Substitutions in a nanobody against Ribonuclease P protein component 1

The target was Ribonuclease P protein component 1: MITPQNILRHELTGLDVRVEQAQNQYLNGISGLVVRETRHMVFVKTGTGVKKVAKKGVIFRFTLPSGKRVDVTGAVLDMAPEKRINMRIKR

The starting nanobody, numbered sequentially along its chain: QVQLQESGGGLVQAGGSLRLSCAASGHLDSTYWMGWFRQAPGKEREFVGAINPNGLIRSYADSVKDRFTISRDNAKNTVYLEMNNLKPEDTAVYYCAARREDGDSNLEEEEVDYWGQGTQVTVSS

In silico complex, binder last:
């Protein structure tokens, strides 16, 4: 089960997401379902279509199945999804 | 050993703001998730929010989203909870909590390694 503690090691596809803050102000408030993730981008299906959002320069708010909201600074997601999911969390 | 001490609680009118602080003593370093729980009279203690060791991941209960902000200053071993637009239902004893990061663990009440003694927040109508 995805949690705030393990979100960095989890696939993001299928999560509800909102752009809480972006350096490019026109990205603020984009929200919807994560449908794809690449090394540098998160693709969000919105009511008007799929939006491509760069991971760097963005704070994402994910809503987990538990109901918790998790704000993640996008720079920590800015790597290939398969590498991130297999990453050992440094202690 | 780690001791957590909350401060900043008190009486405030609805719509007001408070900032809670939780200072850690001992050898709490940047390997701990820090967080806040609260317990209202006659209710179970509930999760409020948490922040990961480096501060780049923050989580909140749905009931406090957009009104509360959690932050930390690792140089001072202190975590903060800024509470805005307070409502009478926010009245509770607020507890600081620390949980050692080990990858896949949740920050659930049963997983907390260290608790503070709590600080009372009372929101009057």

No experiment stands behind the structures or binding outcomes here; all are computed predictions.

The first candidate combined L56G and I57V in CDR2 with L107F in CDR3. Binder L56 had hydrogen-bonded through its backbone to target T73 and rested against T73 and V76. Binder I57 lay against target I7, L8 and V72, and the L107 backbone bonded to target Q5. Here the substitutions kept predicted binding steady, so the starting sequence remained the working design. G56 retained backbone pairing with T73 but lost the side-chain packing, V57 reached the same hydrophobic patch, and F107 only grazed Q5. Binder R58 gained a hydrogen bond to target T73 while some framework contacts disappeared, so gains and losses may have cancelled.

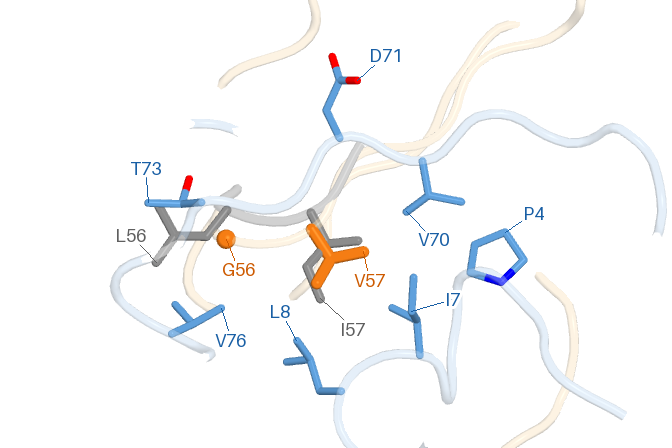
I57V and L56G near target I7, L8, T73 and V76, with old side chains gray, new ones orange and target residues blue. Dashes in these pictures mark polar contacts in a single prediction; the text goes by what most predictions agree on, which may be fewer bonds.

Next came G103P in CDR3, where the glycine had only brushed target Q5, N6, I89 and R91. The predicted interaction with the target benefited, and this became the working design. P103 lay against target I89, and its backbone hydrogen-bonded to target T3 and N6. Proline restricts the backbone and adds a nonpolar ring, so it probably both steadied the loop and filled space that glycine left empty.

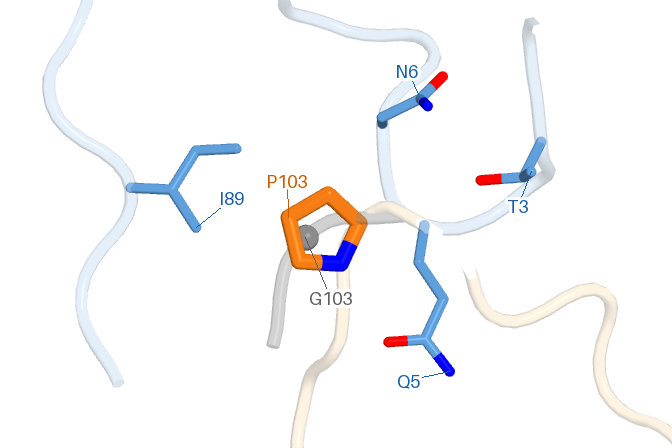
G103P with target T3, Q5, N6 and I89, the old binder overlaid on the new pose.

W33S replaced the CDR1 tryptophan that sat against target P4 and Q5. In this variant, the predicted interaction was greatly weakened, and no reliable bound structure emerged. Aromatic rings stack well against proline, and serine is probably far too small to provide that surface.

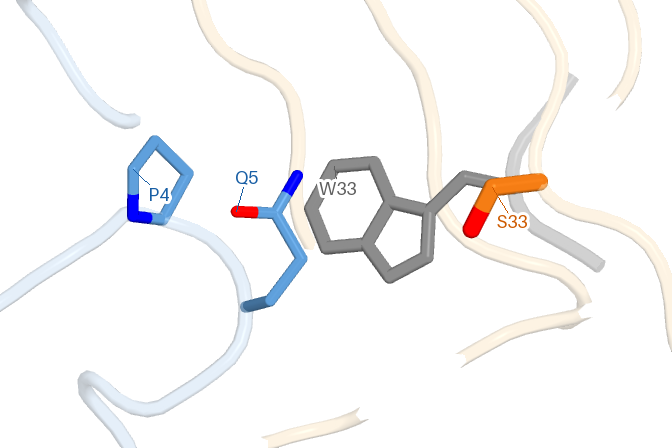
W33S beside target P4 and Q5.

R58K changed a CDR2 residue whose backbone paired with that of target D71. The candidate was predicted to match the working design as a binder and was not kept. K58 made the same pairing, as might be expected of a main-chain contact when one long, positive side chain replaces another.

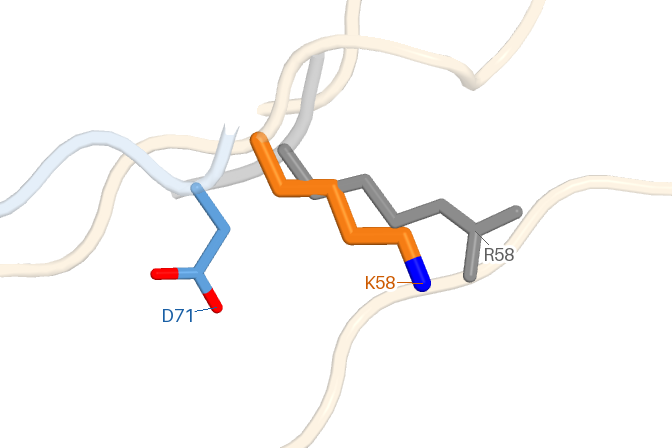
R58K beside target D71.

D102L altered a CDR3 aspartate whose backbone hydrogen-bonded to target Q5. It appeared to impair predicted binding and was dropped. L102 had no consistent contact with the target. Since the lost bond came from the backbone, the aspartate may have helped hold the loop in a suitable shape.

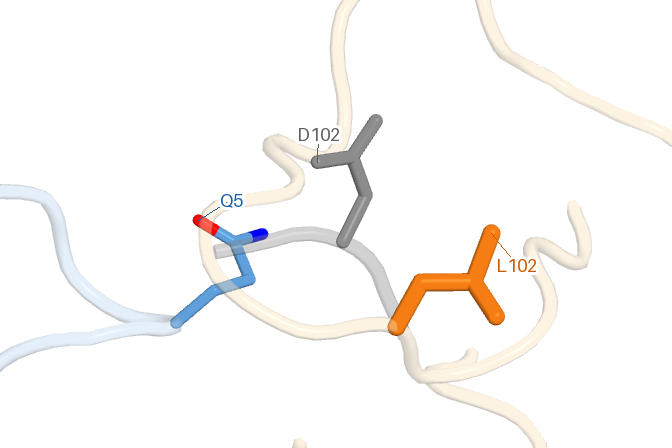
D102L beside target Q5.

The next candidate combined L56T, N106E and L107F. Binder L56 had bonded to target T73 and touched V76, the N106 backbone bonded to target K68, and L107 lay against target P4 and Q5. Here the substitutions raised predicted binding, and all were carried into the working design. T56 kept the backbone pairing with T73 and the packing against T73 and V76, E106 rested on target T3, and the F107 backbone bonded to Q5. Binder Y60 also regained backbone pairing with target R69, and P103 met target R9. A better seating of both loops is plausible, but no single substitution can take the credit.

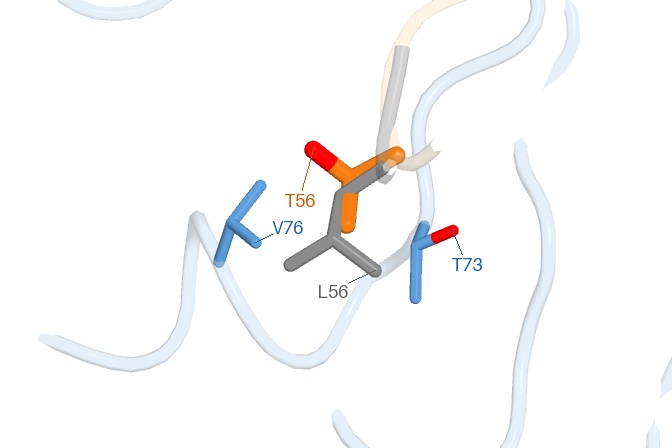
L56T beside target T73 and V76.

R58K was then tried in this new background, where the arginine still paired through its backbone with target D71. The predicted interaction was unaffected, and arginine stayed. Lysine again preserved the pairing, supporting the idea that the main chain mattered more than the choice between these side chains.

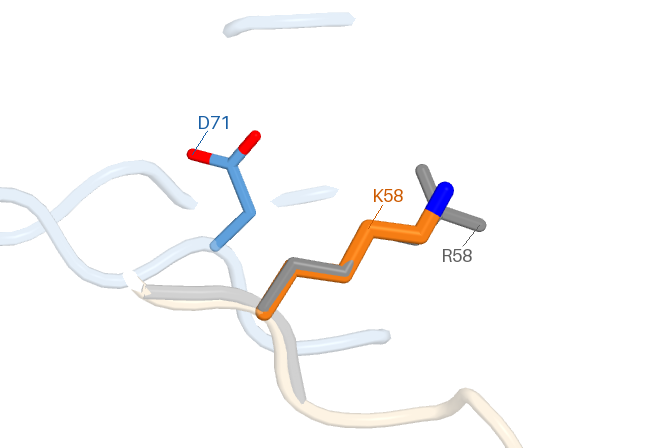
R58K and target D71.

S105D changed a CDR3 serine that made only glancing contact with target T3 and Q5. In this variant, the predicted interaction was weakened, so the serine was retained. D105 hardly reached Q5, and the contacts did not explain the loss. One possibility is that another negative charge between binder D104 and E106 disturbed an already acidic loop.

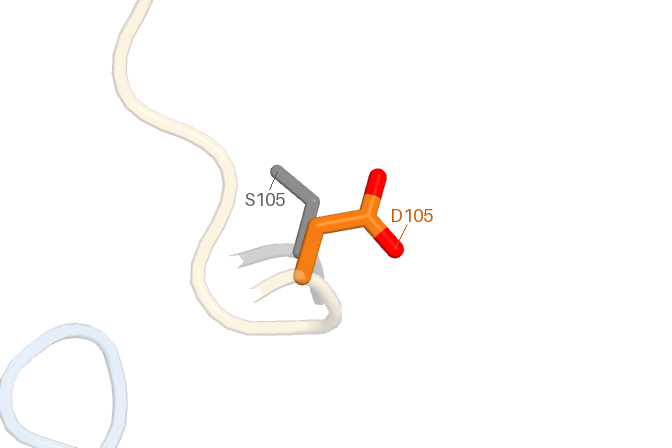
S105D, with no target residue near enough to be drawn.

W33Q, D104Y and F107N went in together. Binder W33 had covered target P4 and Q5, D104 formed a salt bridge with target R9, and the F107 backbone bonded to Q5. The working design was predicted to remain by far the better binder, and the candidate could not be placed reliably on the target. Losing the tryptophan may have been enough, given W33S, but the effects of removing the salt bridge and the phenylalanine could not be separated from it.

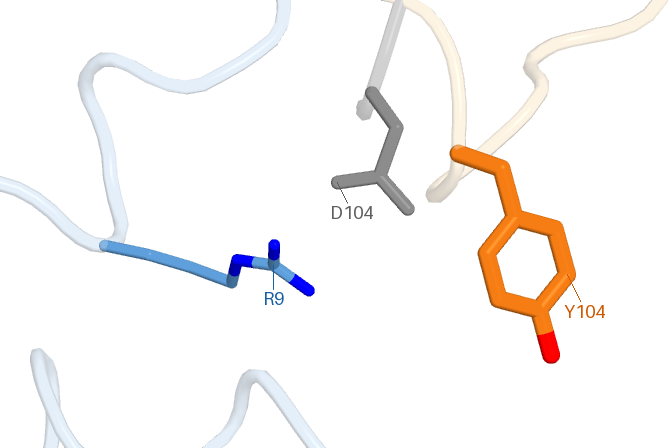
D104Y and target R9, the variant overlaid on the earlier design's pose.

I57Y replaced the CDR2 isoleucine, which at this stage leaned on target L8. It appeared to impair predicted binding severely, left no dependable bound model and was discarded. The hydrophobic patch around L8 had accommodated isoleucine and valine, so a tyrosine ring was probably too bulky for the space.

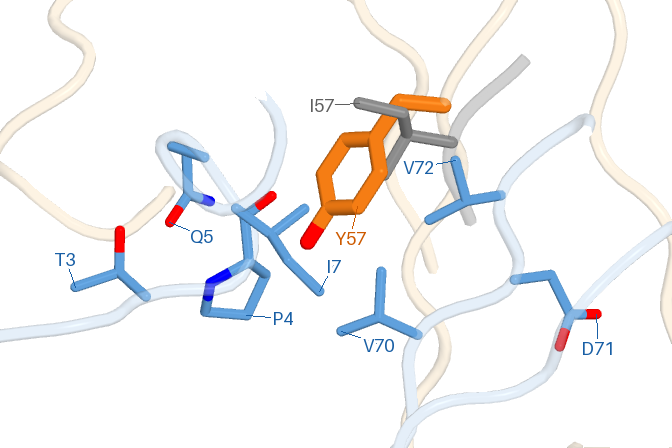
I57Y among target P4, Q5, I7, V70 and V72.

I57R changed the same isoleucine next to target L8. Here the substitution sharply lowered predicted binding and was not kept. R57 still touched target L8 and V72 and hydrogen-bonded to the backbones of target P4, Q5 and R91, while binder N52 and P53 also reached R91. The extra bonds probably could not pay for putting a long, charged group in a nonpolar site. More contacts did not mean a better design.

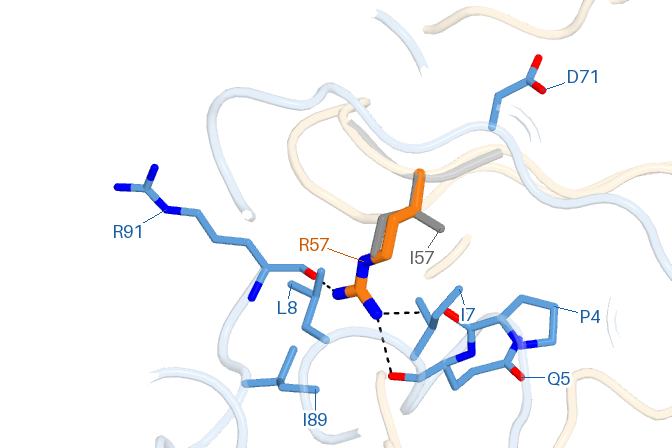
I57R among target P4, Q5, I7, L8 and R91.

D102I returned to the CDR3 aspartate, now only just within reach of target Q5. The predicted interaction suffered, and D102 stayed. Isoleucine was equally peripheral, while neighboring P103 shifted from target R9 to I89 and binder D104 gained a hydrogen bond to target N6. As with leucine, the cost may have come from altering the loop or exposing a greasy side chain to water.

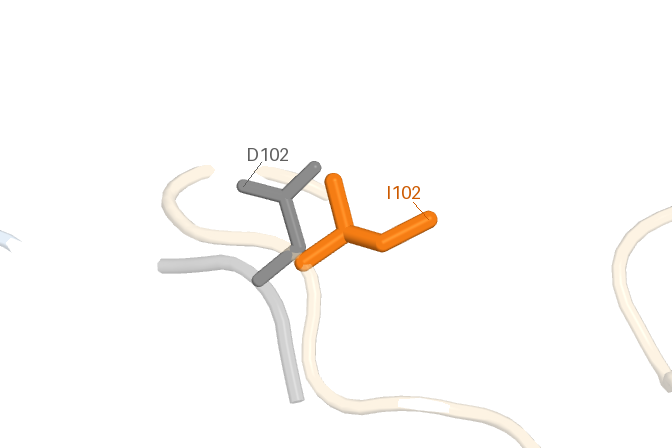
D102I, with no target residue near enough to be drawn.

D102Y put an aromatic ring in place of that aspartate and its faint contact with target Q5. In this variant, the predicted interaction was weakened, and the working design stood. Y102 found no lasting partner, and binder P103 lost touch with target R9. Leucine, isoleucine and tyrosine together suggested a preference for a small, polar or acidic residue here, despite little direct contact.

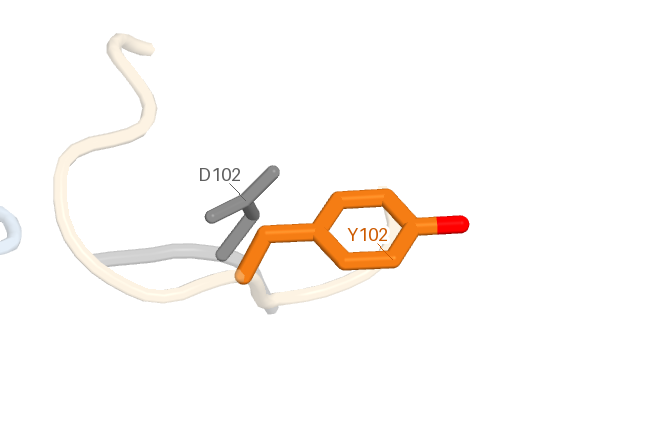
D102Y, with no target residue close enough to appear.

Another candidate combined W33T, I57W and R58L. The old residues had supplied, respectively, packing against target P4 and Q5, packing against L8, and backbone pairing with D71. The working design was predicted to be much the better binder, and the candidate yielded no trustworthy complex. Shrinking binder position 33 and enlarging position 57 had each been costly alone, so either could account for this, and little could be learned about R58L.

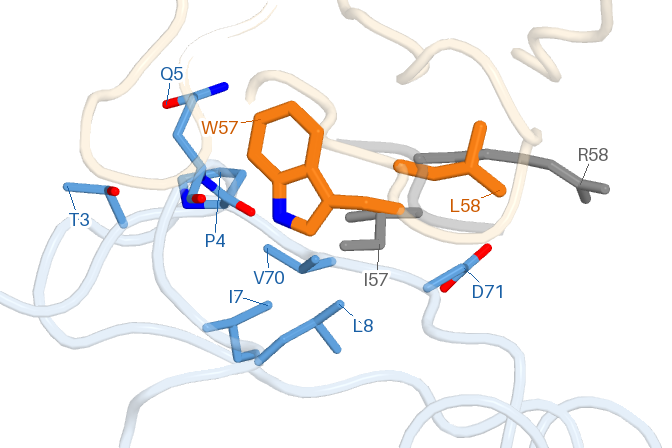
I57W and R58L near target P4, I7, L8, V70 and D71, the variant overlaid on the earlier design's pose.

E108D shortened a CDR3 glutamate that, in the working design, only skimmed target K68. It appeared to have no effect on predicted binding and was not adopted. D108 kept the charge but had no stable target contact, while binder E101 and P103 settled against target I89. The contact with K68 was probably contributing little in this background.

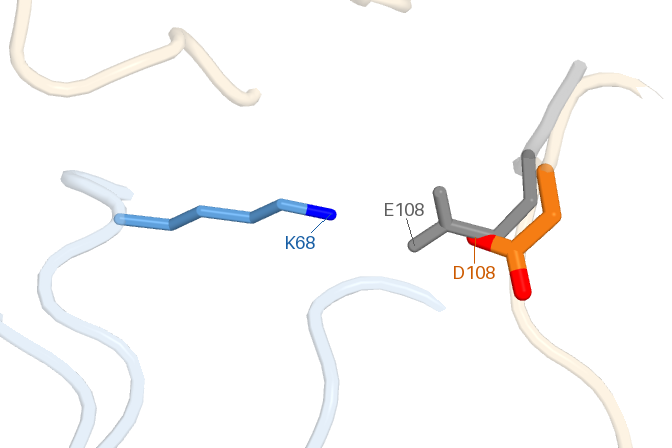
E108D beside target K68.

T56I changed the CDR2 threonine that paired with the target T73 backbone and lay against T73 and V76. Here the substitution lowered predicted binding greatly, no credible pose was found, and threonine stayed. Size or hydrophobicity alone seems an unlikely cause, because leucine had worked here, and so does branching next to the backbone, which threonine shares. Isoleucine's combination of bulk and branching may have disturbed the backbone pairing, though no contacts were available to confirm it.

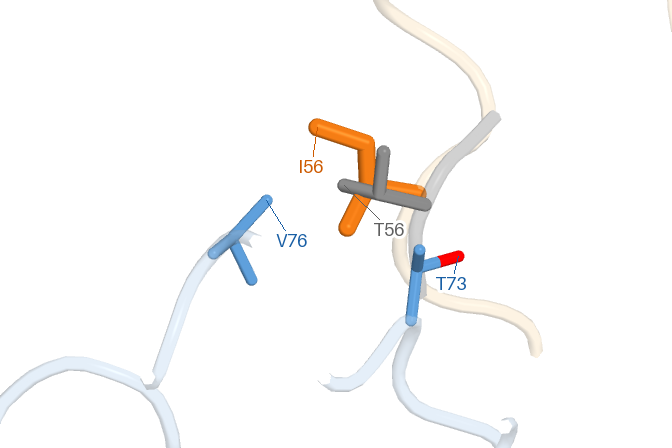
T56I beside target T73 and V76.

P103T replaced the CDR3 proline, then resting against target R9. The predicted interaction was essentially unaffected, and proline was retained. T103 lay against target Q5, N6 and I89 instead. The earlier gain over glycine therefore may not have required the proline ring, since another compact side chain that limits backbone freedom served about as well.

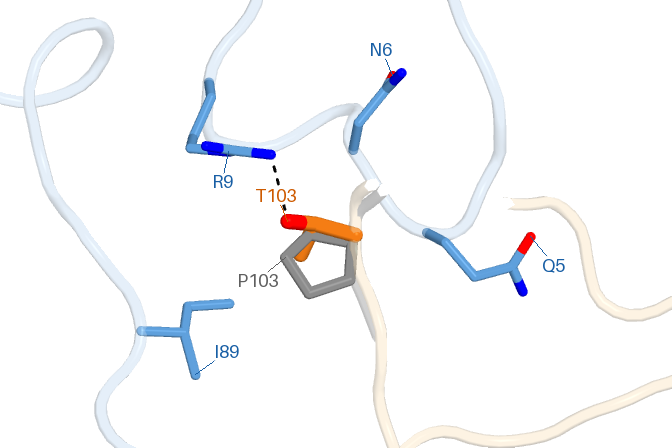
P103T among target Q5, N6, R9 and I89.

S105V revisited the serine at the fringe of target T3 and Q5. In this variant, the predicted interaction was strengthened, and it became the working design. V105 itself scarcely touched Q5, but binder P103 gained contact with target I89. That contact had also appeared in candidates that did not improve, so it was not a sufficient explanation. Valine may have favored a useful loop shape without adding the charge that aspartate brought.

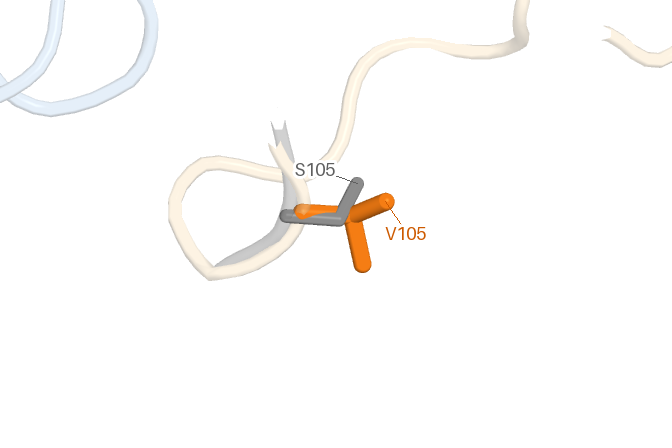
S105V, with no target residue near enough to be drawn.

The best design overall carried L56T, G103P, S105V, N106E and L107F. It was predicted to bind far better than the start, with a confidently modelled interface.

Its sequence was: QVQLQESGGGLVQAGGSLRLSCAASGHLDSTYWMGWFRQAPGKEREFVGAINPNGTIRSYADSVKDRFTISRDNAKNTVYLEMNNLKPEDTAVYYCAARREDPDVEFEEEEVDYWGQGTQVTVSS

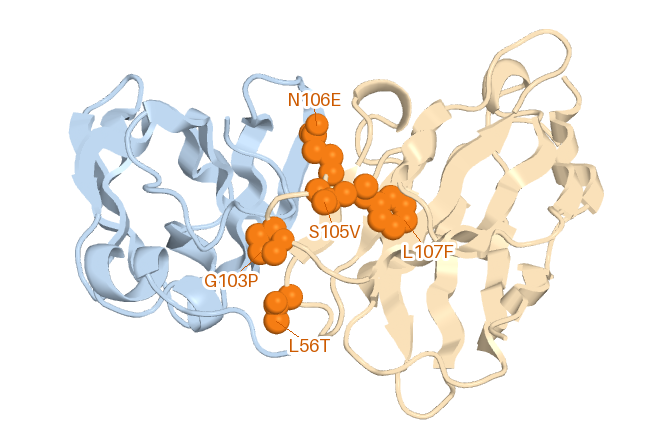
The whole final complex, with the target pale blue, the binder pale orange and side chains that differ from the start as orange spheres.

The predictions favor a binder that pairs its backbone with the target strand at R69, D71 and T73, here through binder positions 60, 58 and 56, while covering the target loop from T3 to R9. That coverage favors tryptophan at binder 33 against target P4 and Q5, and a compact aliphatic residue at 57 against target I7 and L8. Threonine or leucine suits 56, and arginine or lysine suits 58. Binder D62, D66 and E108 formed modelled salt bridges with target R69, R61 and K68, although the first two were never varied and E108 could be shortened without predicted cost.

In CDR3, the predictions favor aspartate at 102, proline or threonine at 103 near target N6 and I89, and valine at 105, with E106 and F107 supported only as part of a combined change. They argue against replacing W33 with a small polar residue, putting isoleucine at 56, crowding 57 with an aromatic or arginine side chain, making 102 large and hydrophobic, or adding an aspartate at 105.